Researcher: The target is a DUF3630 family protein from Thalassotalea euphylliae.

Target sequence: MQQLTPSSSLAISAVWQRDDHLDIRFDGEFDEEDFTPLTQRVLDRLDNARVLENIPGADRHNVRFSLQLAGQNGYFVLNFEVYSQSCWLAAESDSELLILTELHHLLSGGT

Starting minibinder: QIQIDADGRGPLPNLEDLVPAIAEAYPDKSAEFERLLDEAIRLKRRFDALYARGGSLAERRALRARIRELFRQQIAILREAGIVN

All structures and binding effects discussed here are computed predictions, not measurements.

The binder's loop residue R9 packs against target R25, Q85 and S86 and hydrogen-bonds to the Q85 backbone. How would you categorise R9K?

Modeller: Affinity-neutral in the prediction, so the baseline stays. Lysine still lies against target R25 and bonds to the backbone of S84 and Q85. Another long, positive side chain can apparently do the job.

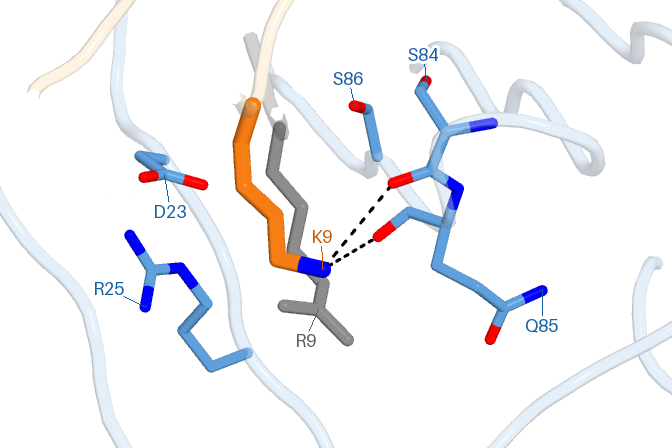
R9K near target R25, S84, Q85 and S86, with the old side chain gray, the new one orange and target residues blue. Only one of the repeated predictions is pictured each time, with dashes for its possible hydrogen bonds; the text counts only contacts that most of the models share.

Researcher: Binder R64, in helix 3, forms a salt bridge with target E32, bonds to the A58 backbone and rests on V82 and Y83. How does R64G compare?

Modeller: It is predicted to bind more weakly, with no reliable placement on the target. Glycine removes both charge and packing, and may loosen the helix.

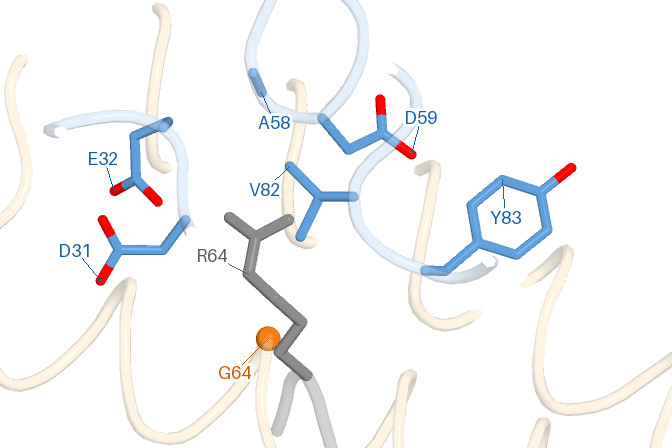
R64G with target E32, A58, V82 and Y83.

Researcher: On the same helix, R61 pairs with target D31. Which way, if any, would R61L move binding?

Modeller: Predicted binding stays about level. Leucine makes no lasting contact. Binder Y51 trades packing on target E32 for a hydrogen bond to E33, while binder F47 and R60 lose contact with A58 and E32, respectively. The D31 bridge seems dispensable, but the baseline keeps R61.

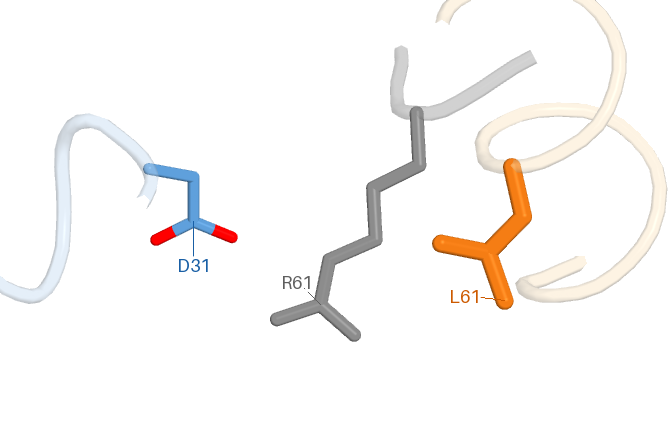
R61L beside target D31.

Researcher: Binder F47, in helix 2, sits against target A58. Does binding survive F47M?

Modeller: Yes, essentially intact in the model, and the baseline is unchanged. Methionine leans on target D59 and the binder shifts, its loop giving up contacts with Q85 and S86 for others with W16, R25 and G28. A flexible hydrophobic residue appears acceptable here.

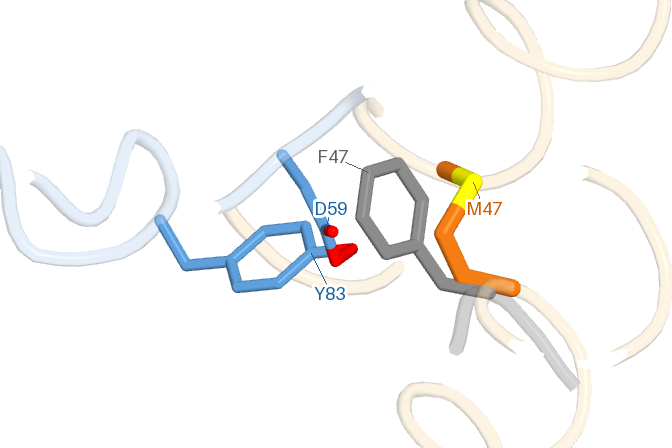
F47M near target D59 and Y83, with the old binder laid onto the new pose.

Researcher: Binder I67, in helix 3, packs against target Y83. What category does I67F fall into?

Modeller: Affinity-reducing, by prediction, and no convincing bound arrangement emerges. The phenyl ring may be too bulky for the space beside Y83.

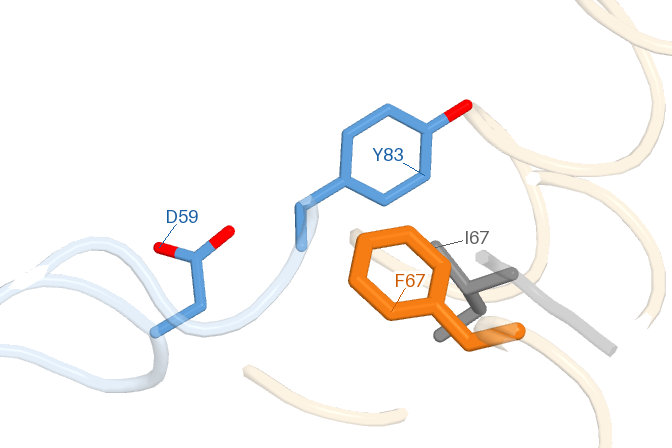
I67F with target D59 and Y83.

Researcher: Back to binder R64, which reaches target E32, A58, V82 and Y83. How does R64Y bind relative to the baseline?

Modeller: More weakly, the prediction says, and its position on the target is uncertain. Since both glycine and tyrosine fall short, bulk alone seems insufficient. Arginine's charge and reach probably matter.

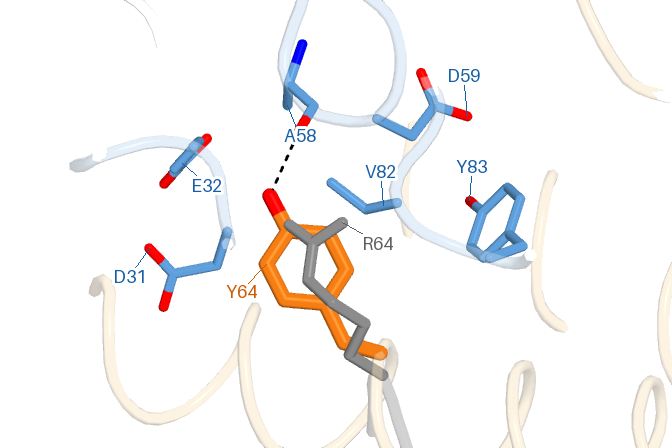
R64Y with target E32, A58, V82 and Y83.

Researcher: Binder loop residue L12 hydrogen-bonds through its backbone to target R60. Where would L12Y take binding?

Modeller: Sharply upward in the prediction, and this mutant becomes the baseline. Tyrosine keeps the backbone bond and adds packing on target S84, while binder F71 now reaches target E81. The broad ring likely fills space that leucine left open.

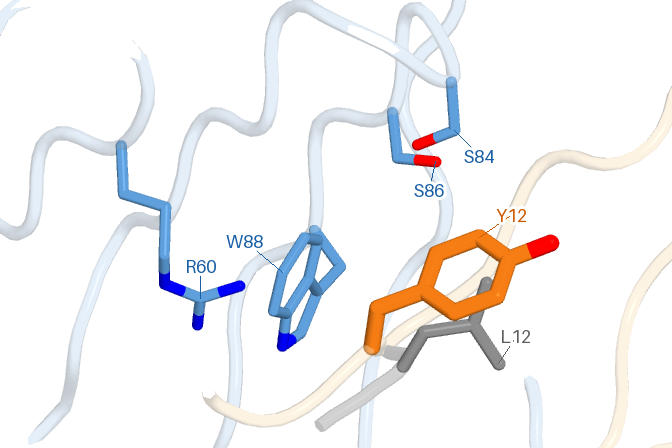
L12Y among target R60, S84, S86 and W88.

Researcher: In the same loop, G8 only grazes target S84 and S86. Does binding hold up with G8Y?

Modeller: No, it is predicted to weaken greatly. Tyrosine merely brushes target R18, H21 and D23. Binder D5 loses its salt bridge to R25, and binder R9 leaves R25 and Q85 for D23. New packing by binder Y51 and L57 doesn't compensate. The loop may need glycine's small size or backbone freedom.

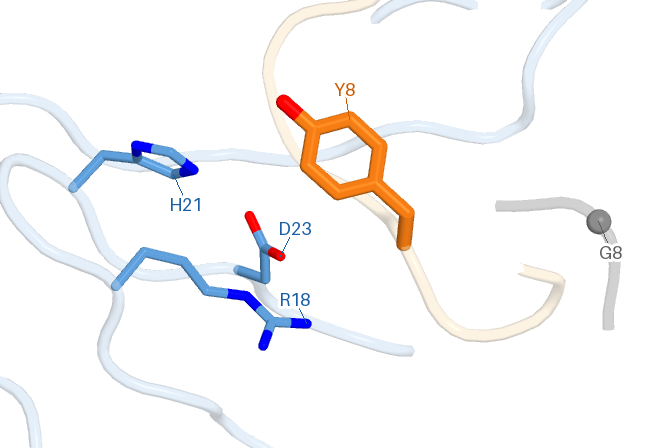
G8Y near target R18, H21 and D23, with the old binder laid onto the new pose.

Researcher: Binder K44, in helix 2, packs against target D59 and forms a salt bridge with it. How would you classify K44S?

Modeller: As affinity-enhancing in the model, making L12Y/K44S the baseline. Serine hydrogen-bonds to D59, and binder R64 gains a salt bridge to D59 and a hydrogen bond to target Y83. Shortening the side chain plausibly lets R64 take over as the aspartate's positive partner.

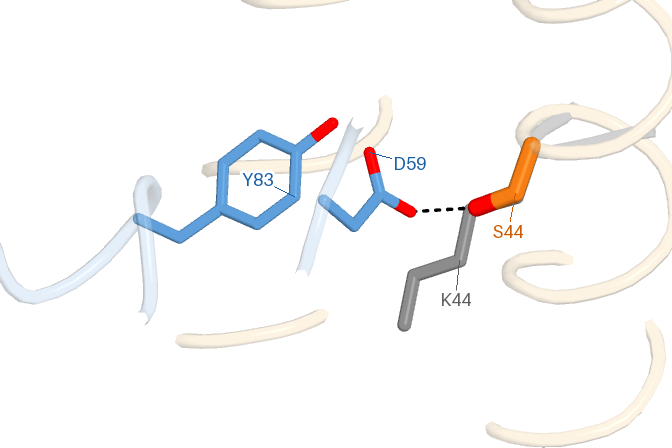
K44S with target D59 and Y83.

Researcher: With binder S44 now bonded to target D59, how does S44R compare?

Modeller: It is expected to bind more weakly. Arginine restores the packing and salt bridge to D59, but binder R64 loses its newly gained bonds to D59 and Y83. That suggests a long, positive residue at 44 competes with R64.

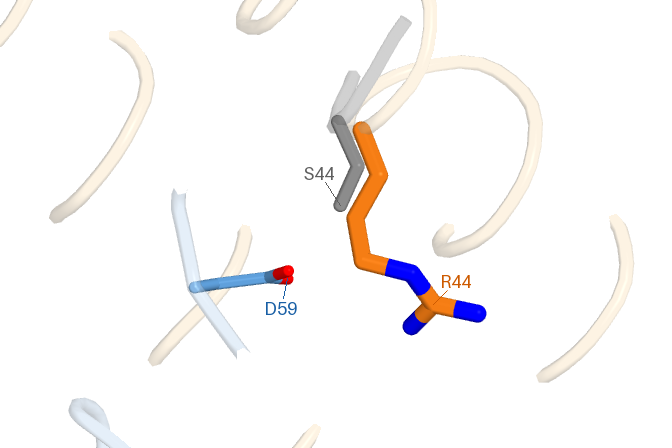
S44R beside target D59.

Researcher: The backbone of binder loop residue P13 hydrogen-bonds to target R60. In what direction would P13E move binding?

Modeller: Steeply downward, as computed. Glutamate hardly meets R60, despite their opposite charges. Proline's rigidity probably holds the backbone in position for that bond.

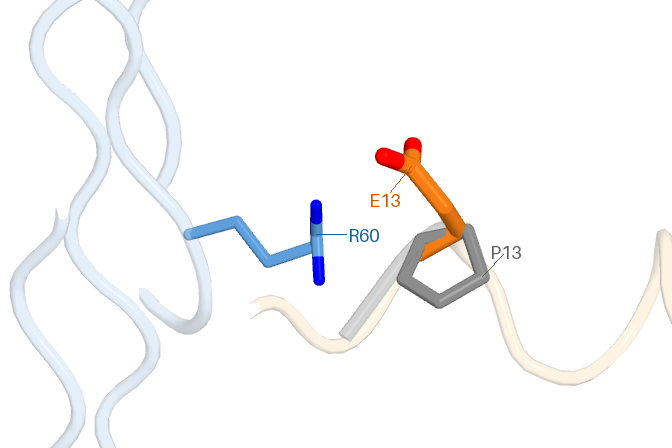
P13E beside target R60.

Researcher: Binder P11, also in the loop, nestles against target H21 and W88. Does binding come through P11Y intact?

Modeller: No, predicted binding is much weaker. Tyrosine keeps W88 but loses H21. Binder Y12 loses its bond to target R60, binder F71 leaves E81, and binder D48 comes close to the like-charged D59. The larger ring may push the loop out of place.

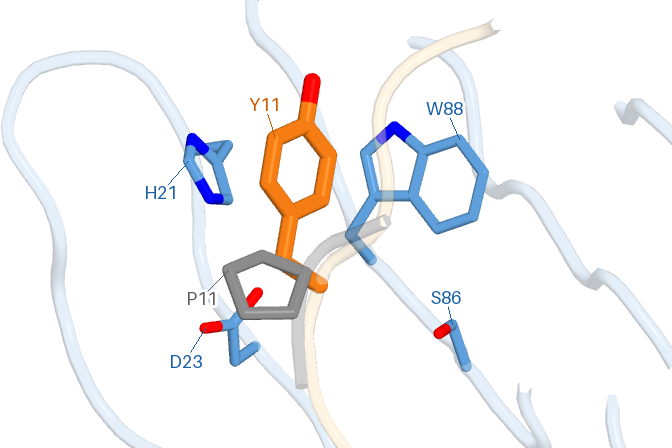
P11Y near target H21 and W88, with the old binder laid onto the new pose.

Researcher: Binder R9 still lies along target R25, Q85 and S86. Is R9S enhancing, reducing or neutral?

Modeller: Strongly affinity-reducing in the prediction. Serine makes only a backbone bond to S86. Binder G10 switches from S86 to H21 and D23, and the bridge from binder D5 to R25 disappears. Given that lysine was tolerated, a long side chain probably keeps the loop aligned, even beside the like-charged R25.

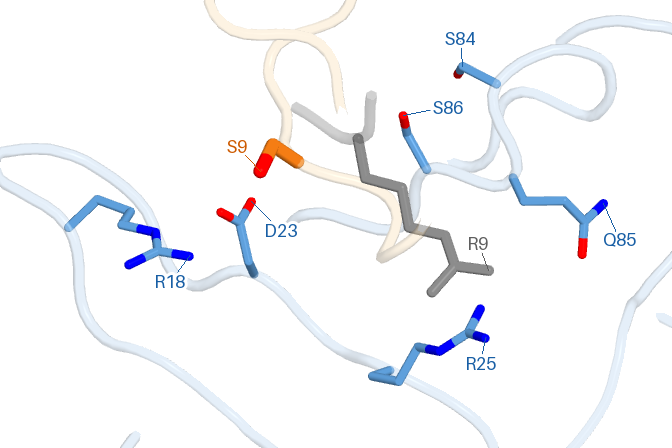
R9S with target D23, R25, Q85 and S86.

Researcher: Returning to binder P11, on target H21 and W88, how does P11R bind against the baseline?

Modeller: Far more weakly, according to the model. Arginine packs on both residues and even hydrogen-bonds to H21, so the contacts don't explain the drop. Losing proline's backbone constraint might.

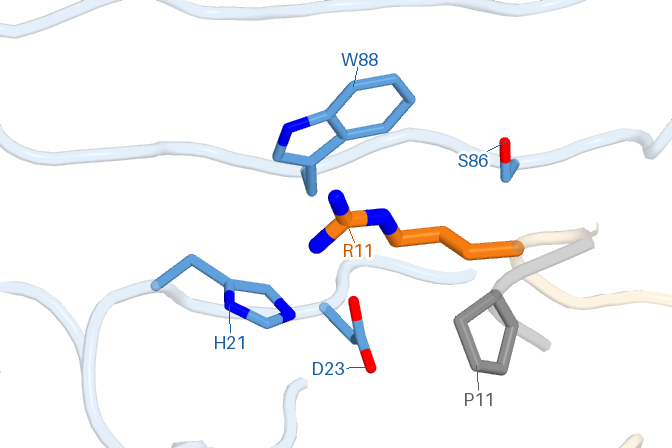
P11R near target H21 and W88, with the old binder laid onto the new pose.

Researcher: And which way does binding go if that same proline on H21 and W88 is changed by P11E?

Modeller: A long way down, in the prediction. Glutamate scarcely touches either residue, and the binder shifts. Binder Y12, S44 and F71 lose contact with target R60, D59 and E81, respectively. Aromatic, positive and negative replacements all fare badly, pointing to proline's compact, rigid ring.

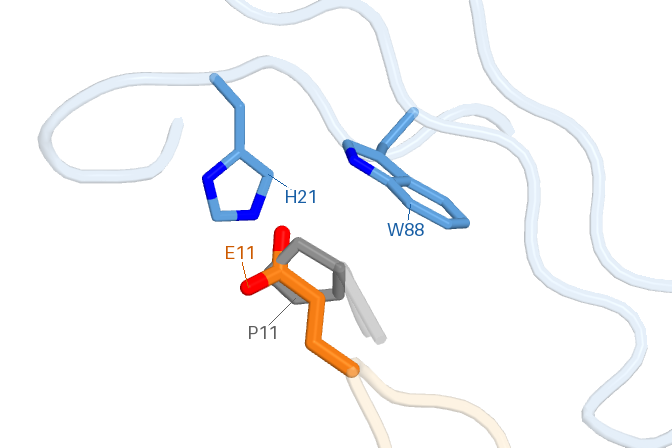
P11E with target H21 and W88.

Researcher: Binder F71, in helix 3, covers target E81, Y83 and S84. Does binding withstand F71L?

Modeller: No, it is predicted to fall markedly. Leucine keeps Y83 and S84 but misses E81. Binder S44 also loses its bond to D59, and binder R64 its bonds to D59 and Y83. The full ring seems to seat this helix and support those neighbouring interactions.

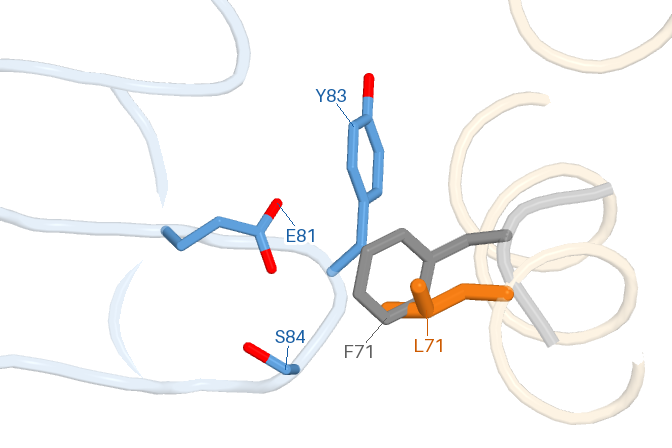
F71L with target E81, Y83 and S84.

Researcher: Binder S44 hydrogen-bonds to target D59. Where does S44V belong?

Modeller: With the mutations predicted to reduce affinity. Valine only skims D59 and Y83, and a new bond from binder N14 to target R60 doesn't make up for it. Valine is small but has no hydroxyl, so serine's advantage likely combines size with hydrogen bonding.

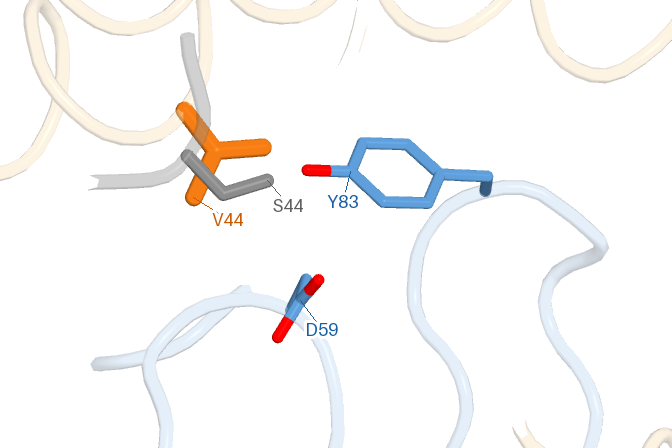
S44V with target D59 and Y83.

Researcher: Which design comes out best overall?

Modeller: L12Y/K44S, which is predicted to bind far better than the starting design, with a confidently modelled interface.

Its sequence is: QIQIDADGRGPYPNLEDLVPAIAEAYPDKSAEFERLLDEAIRLSRRFDALYARGGSLAERRALRARIRELFRQQIAILREAGIVN

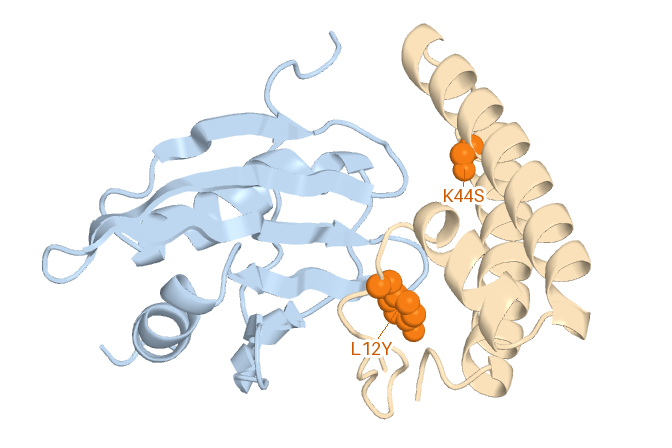
The whole final complex, with the target pale blue, the binder pale orange and the side chains changed by L12Y/K44S as orange spheres.

Researcher: What does this target want from a binder?

Modeller: The predictions favor a precisely shaped loop alongside well-fitted helices. In the binder's loop, they favor glycine at 8, a long, positive residue at 9 along target R25, and proline at 11 against H21 and W88. Tyrosine at 12 covers target S84, and its backbone and that of proline 13 bond to target R60.

On the binder's helices, they favor arginine at 64 to engage target E32, D59 and Y83, with small, polar serine at 44 sharing D59. Isoleucine at 67 and phenylalanine at 71 pack around target Y83. Positions 47 and 61 look more forgiving, accepting methionine and leucine, respectively.

They argue against replacing the loop prolines, adding bulk at 8 or 67, shrinking 9 or 71, giving up arginine at 64, or placing a long, positive or purely hydrophobic side chain at 44.